Nanobody Variants Against a Bleomycin Resistance Protein

The target is a bacterial bleomycin resistance protein. The site considered here is made mostly of loops, together with parts of several strands and a few helical residues, and it presents a mixture of charged, polar and hydrophobic side chains.

Target sequence: MSPHAPQFCSAATLFVVQDVPKAVAHYRDVLGFKVGFTYGDPVFYGGVERGDVTIHFQAENKTPRESGQGAVNVFVTEVDALHDELKSRGATIVHPPGDRPYGMRDFDIDDLDGNRLTFGMGIGGSD

The binder is a nanobody (VHH) of 124 residues, with the starting sequence: EVQVVESGGGLVQPGGSLRLSCAASGFSSDGVVSSMAWYRQAPGNQHERVAIITGTGYTAYRDSVKGRFTISRDNAKNTGYLQMNSLKSEDTAVYYCATKISLVIGPNSWTDYWGQGTQVTVSS

Computed backbone of the complex, before any changes:
Amino acid sequence: MSPHAPQFCSAATLFVVQDVPKAVAHYRDVLGFKVGFTYGDPVFYGGVERGDVTIHFQAENKTPRESGQGAVNVFVTEVDALHDELKSRGATIVHPPGDRPYGMRDFDIDDLDGNRLTFGMGIGGSD
Amino acid sequence: EVQVVESGGGLVQPGGSLRLSCAASGFSSDGVVSSMAWYRQAPGNQHERVAIITGTGYTAYRDSVKGRFTISRDNAKNTGYLQMNSLKSEDTAVYYCATKISLVIGPNSWTDYWGQGTQVTVSS
């Protein structure tokens, strides 16, 4: 492979939100993310991260897309421990952890604006 | 079978008030109503979201209705409400309730269920 061949490095999920500073604070305080950045005056874009997972936010007044319609699957270790952490921080649990017919143990939350996050791992969790 | 039924529409004078109701039923005990939203459509126009209330209780409103409309929900009845005050002729439309119901059939699985619509007419 040529040392200059293009490579994919990572991806960021983009959620539309009502208020980017509030969304960033919610992810920091309730979902245990670190703040990556904010942009704009007033702020209309921002990003948070936890481990290898990156989520960006765009203000709904800067896009024709409606807030709260996003979704992401997040593959994690220690699903039940994460659920307990997020519940203790005040996250809105939609479905608690369970073994699903599609071969995953997962749980669902909604963020402040109604965007959906599913946290899960394969049943058997050998890793 | 999941059903979403709107009621409370009608004819009202400018400046008047109406309260719309949206009742969701027919889903299994593991179903969760996560958000409720009101959309409206006037003839010849696209649907527009008027208000939403999320599972956290966070609300959002279209700018043209802020201060005049209030969305709420009664979880015991699986019913959402849209209180519409200070109605204007431009509020004339069919109002639809969209209810996001989440089931444990796949990751990030949910379905928006829509009602049949209820007509709101604001005219002198």

Residues are numbered sequentially along each chain, without an antibody numbering scheme. All structures and binding effects described here are computed, and none is measured. Each step tests a variant against the current lead, the best design so far. At first this is the starting design, which has no reliably modelled position on the target.

Step 1 makes the mutation S34E in CDR1, which is predicted to weaken binding. Glutamate adds length and a negative charge where there was a small, neutral side chain. Neither version can be placed on the target with confidence, so no particular contact explains the result. S34 stays.

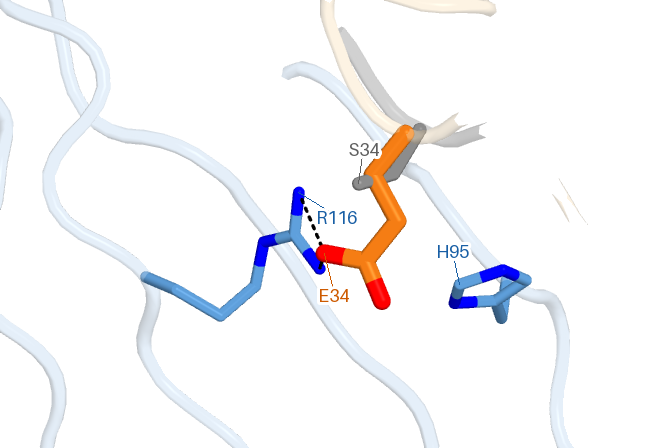
S34E near target H95 and R116, with the old binder laid onto the new pose and the old side chain in gray, the new one in orange and target residues in blue. These views use one predicted model apiece and draw its polar contacts as dashes; the text counts only contacts that most of the models share.

Step 2, V104Y in CDR3, leaves predicted binding about the same. A large aromatic side chain replaces a small branched one, but the binding geometry remains uncertain, so the comparison says little about this position. The starting design is still the current lead.

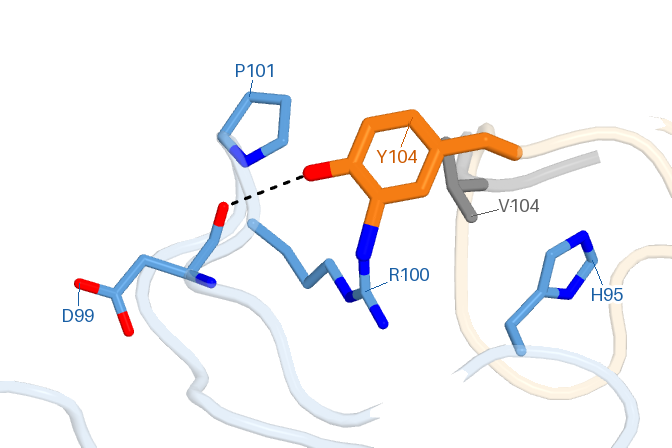
V104Y with target H95, D99, R100 and P101.

Step 3 introduces K100R in CDR3, and the variant is expected to be a stronger binder. The nanobody now takes up a well-defined pose, in which its R100 forms hydrogen bonds to target Q69 and to the backbone of target G68. Lysine and arginine are both positive, so charge alone is an unlikely explanation. Arginine reaches farther, and its flat guanidinium group can donate hydrogen bonds in several directions, which probably suits this target loop. The variant becomes the current lead.

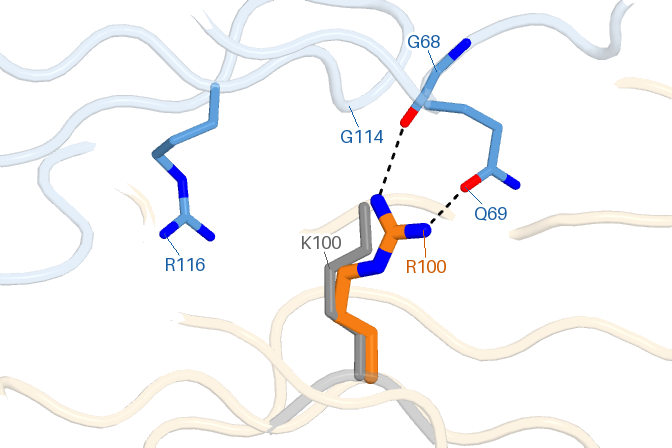
K100R with target G68, Q69, G114 and R116.

Step 4 combines three CDR3 mutations, S102Y/P107S/W110Y, and is strongly disfavored by the calculation. In the current lead, binder S102 hydrogen-bonds to target R116, binder P107 rests against target N73 and Y102, and binder W110 lies against target Q69, A71 and R116. The variant has no dependable pose. Added bulk at 102, a more flexible backbone at 107 and a smaller ring at 110 could each contribute, but this step cannot separate them. None is kept.

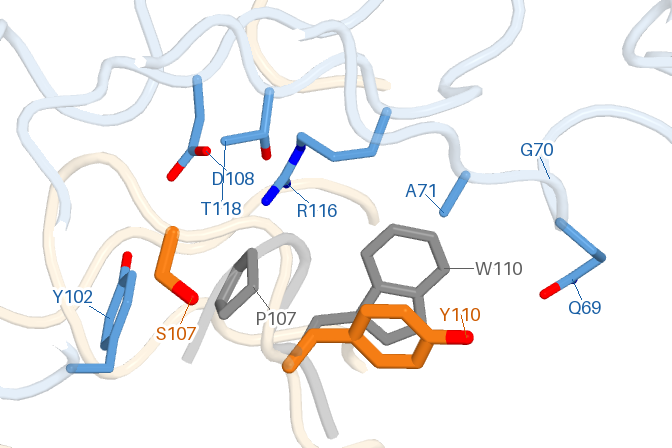
W110Y and P107S, with the variant laid onto the earlier design's pose, near target Q69, A71, Y102 and R116.

In step 5, the CDR3 mutation S109Q makes no appreciable difference to predicted binding. Both side chains only graze target R116. Elsewhere, binder S102 gains contact with target H95, while binder P107 loses contact with target N73 and a backbone hydrogen bond between binder N108 and target T118 disappears. These changes may offset one another or simply matter little. The current lead keeps S109.

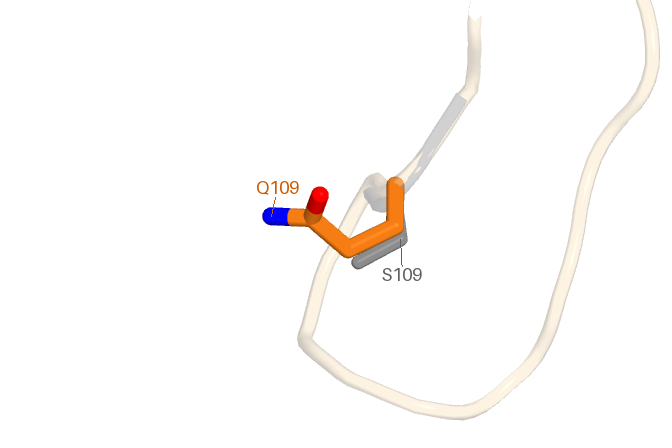
S109Q, with no target residue close enough to be drawn.

Step 6 tests T54Y in CDR2 and gives what is expected to be a weaker binder. The threonine hydrogen-bonds to the backbone of target L112 and fits against target D113 and G114. With tyrosine, the complex can no longer be modelled with confidence. Both residues carry a hydroxyl, but tyrosine holds it at the far end of a ring, probably too far out for such a close approach to the target backbone. T54 is retained.

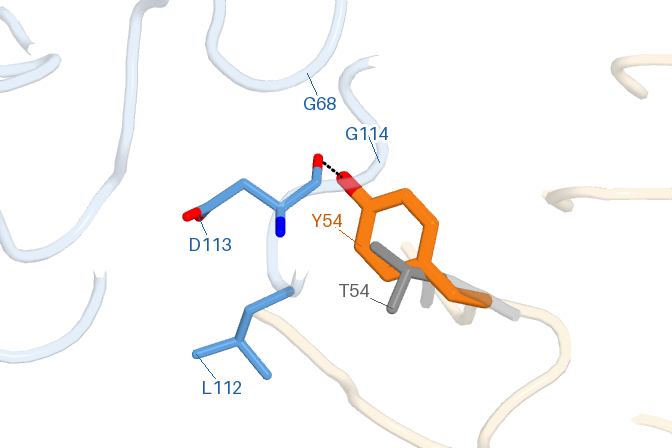
T54Y with target G68, L112, D113 and G114.

Step 7, R100T in CDR3, is predicted to weaken binding greatly. It removes the side chain that bonds to target G68 and Q69, and the pose becomes uncertain again. Threonine can form hydrogen bonds but is presumably too short to make these. Since lysine also gives no settled pose, the preference seems to involve arginine's head group as well as its length. The arginine stays.

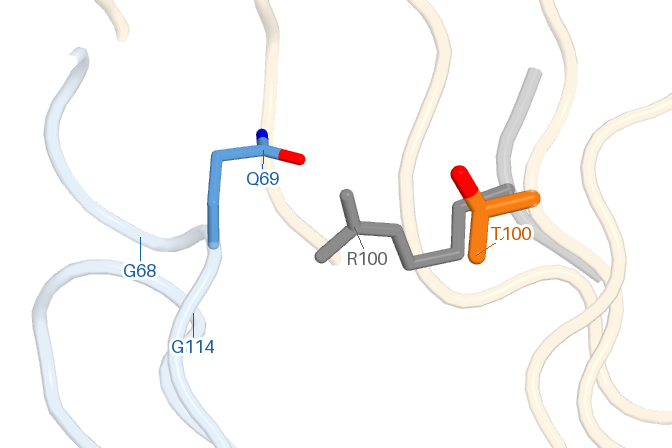
R100T with target G68, Q69 and G114.

Step 8 makes T56N in CDR2, a mutation favored by the calculation. Threonine simply rests against target T92, whereas asparagine hydrogen-bonds to T92 and to the backbone of target D111, and also contacts target L112. An amide offers both a donor and an acceptor, a plausible match for loops with exposed polar groups. The gain appears to outweigh lost packing between binder P107 and target N73, and between binder N108 and target R116. The current lead is now K100R/T56N.

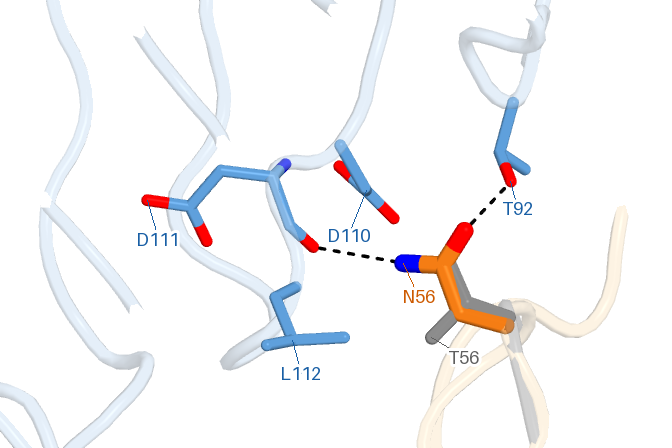
T56N with target T92, D110, D111 and L112.

Step 9 introduces Y58L, also in CDR2, and is predicted to weaken binding. The tyrosine hydrogen-bonds to target Q18 and lies against target Q18, L112 and D113. Leucine, with neither ring nor hydroxyl, makes only glancing contact with target H26, G90, T92 and L112. The nanobody also shifts: among other changes, its H47 gains a hydrogen bond to target E66, while its R49 loses a salt bridge to target E60. The cost may therefore extend beyond the mutated position. Y58 is kept.

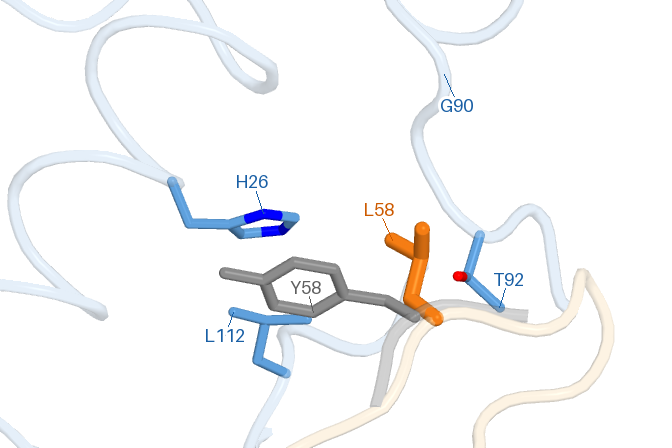
Y58L with target H26, G90, T92 and L112, the old binder laid onto the new pose.

In step 10, S102K in CDR3 yields a variant expected to be a much weaker binder. The serine sits against target H95 and hydrogen-bonds to target R116, while the lysine variant has no trustworthy pose. A long, positive side chain could both crowd this spot and repel the target arginine. Crowding would also fit step 4, although tyrosine was not tested alone there. The current lead is unchanged.

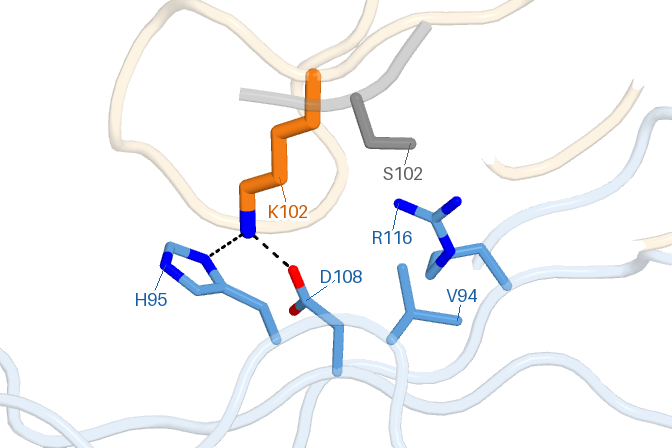
S102K with target V94, H95, D108 and R116.

Step 11, A60N in CDR2, is predicted to strengthen binding by a large margin. Alanine only packs against target Q18, but asparagine forms a hydrogen bond to target D113, whose carboxylate is a natural partner for an amide donor. Other contacts rearrange too. Binder S34 replaces binder V32 against target V94 and gains a hydrogen bond to target R116, while binder H47 replaces binder Y39 in bonding to target E66. The size of the effect probably reflects this wider adjustment along with the new bond. The current lead becomes K100R/T56N/A60N.

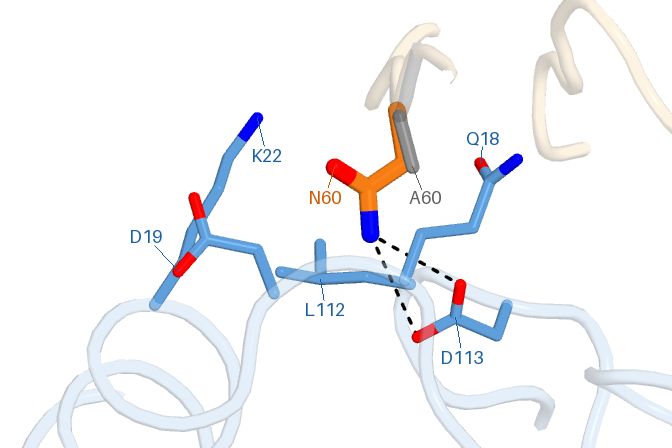
A60N with target Q18, D19, K22, L112 and D113, the old binder laid onto the new pose.

Step 12 tests W110N in CDR3, which the calculation strongly disfavors. Tryptophan covers target A71 and R116, while asparagine keeps only the R116 contact. The pose shifts, and the S34 and H47 contacts that the binder gained in step 11 give way to contacts from its V32 and Y39. The broad indole ring seems to hold the nanobody in position in a way that a small amide cannot. W110 remains.

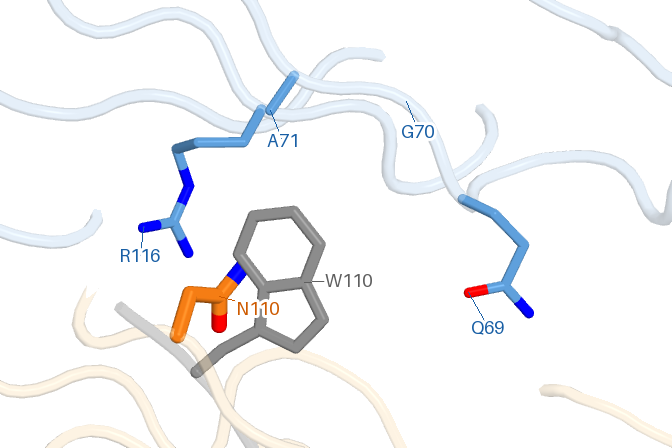
W110N with target Q69, G70, A71 and R116.

Step 13 makes V104P in CDR3, and the result is expected to be a weaker binder. Valine contacts target H95 and target R100, but proline reaches only H95, and binder R49 also loses its packing against target Q18. Binder R100 is no longer close to the like charge of target R116, yet this does not compensate. The lost packing or proline's restriction of the backbone may be responsible. V104 is kept.

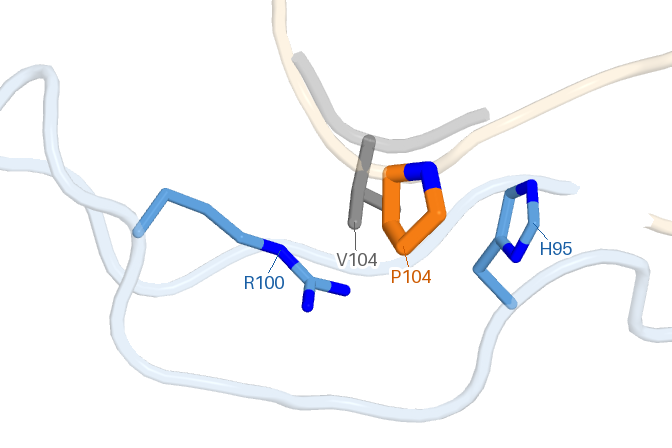
V104P with target H95 and R100.

Step 14 combines G55L/L103K/G106F across CDR2 and CDR3, and is favored by the calculation. All three positions make only light contact before and after. At 55, glycine skims target T92, and leucine extends this to target I93 and V94. Position 103 stays at the edge of target H95, and position 106 at the edge of target Y102. The close approach of binder R100 to target R116 disappears, which may ease repulsion, and replacing two glycines may stiffen the loops. The contacts do not clearly explain the gain, and no single mutation can be credited. All three join the current lead.

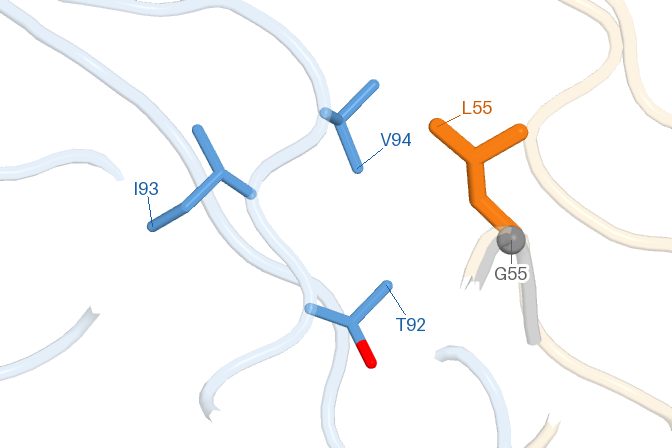
G55L with target T92, I93 and V94.

Step 15, V104A in CDR3, is essentially neutral in the calculation. Alanine preserves valine's contacts with target H95 and target R100. This suggests that proline's penalty comes from its geometry more than from the loss of valine's branched side chain. The mutation is not carried forward.

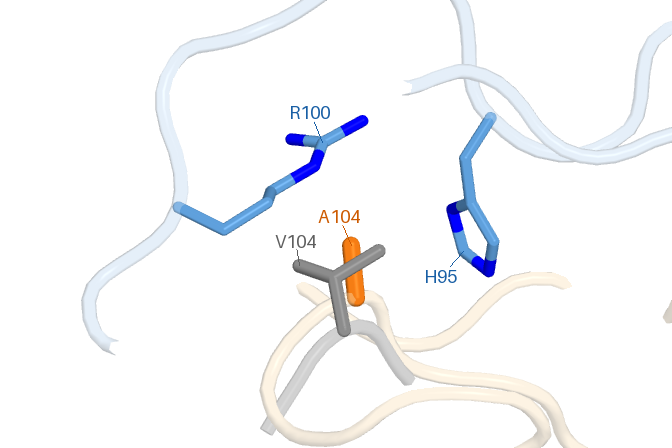
V104A with target H95 and R100.

The best design overall is that of step 14, G55L/T56N/A60N/K100R/L103K/G106F. It has a confidently modelled interface and is expected to be a much stronger binder than the starting design.

Its sequence is: EVQVVESGGGLVQPGGSLRLSCAASGFSSDGVVSSMAWYRQAPGNQHERVAIITLNGYTNYRDSVKGRFTISRDNAKNTGYLQMNSLKSEDTAVYYCATRISKVIFPNSWTDYWGQGTQVTVSS

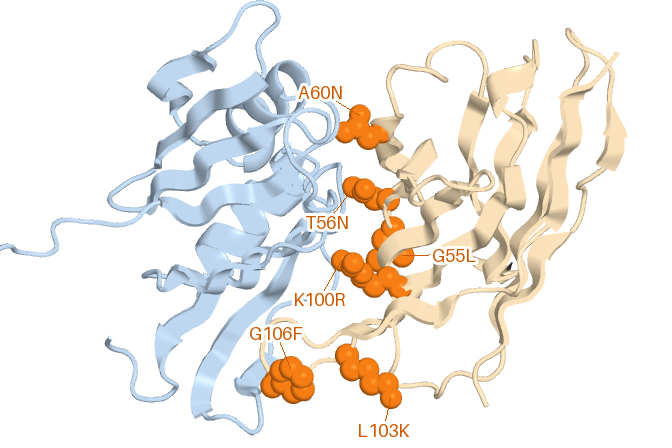
The whole final complex, with the target in pale blue, the binder in pale orange and the side chains that differ from the start as orange spheres.

Against this target, the predictions favor an interface carried largely by CDR2 and CDR3. In CDR2, they favor compact polar side chains: threonine at 54 and asparagine at 56, both bonding to target T92 in the final model, and asparagine at 60, bonding to target D113. Tyrosine is preferred at 58, where it ends up against target H26, G90 and L112. In CDR3, they favor arginine at 100 to reach target G68 and Q69, a small serine at 102 to bond with target R116, and tryptophan at 110 to cover target A71 and R116. Binder S34 in CDR1 also bonds to that arginine. Framework residues R49, R62 and K66 add modelled salt bridges to target D113, E60 and D19, respectively, although no step tests them.

The calculation argues against glutamate at 34, a bulky ring at 54, lysine at 102 and proline at 104, and against the smaller replacements tried at 58, 100 and 110. It tolerates alanine at 104 and glutamine at 109, and supports L55, K103 and F106 as a set. In general, the predictions favor hydrogen-bonding groups of the right reach for the target's loops, backed by large aromatic side chains at 58 and 110.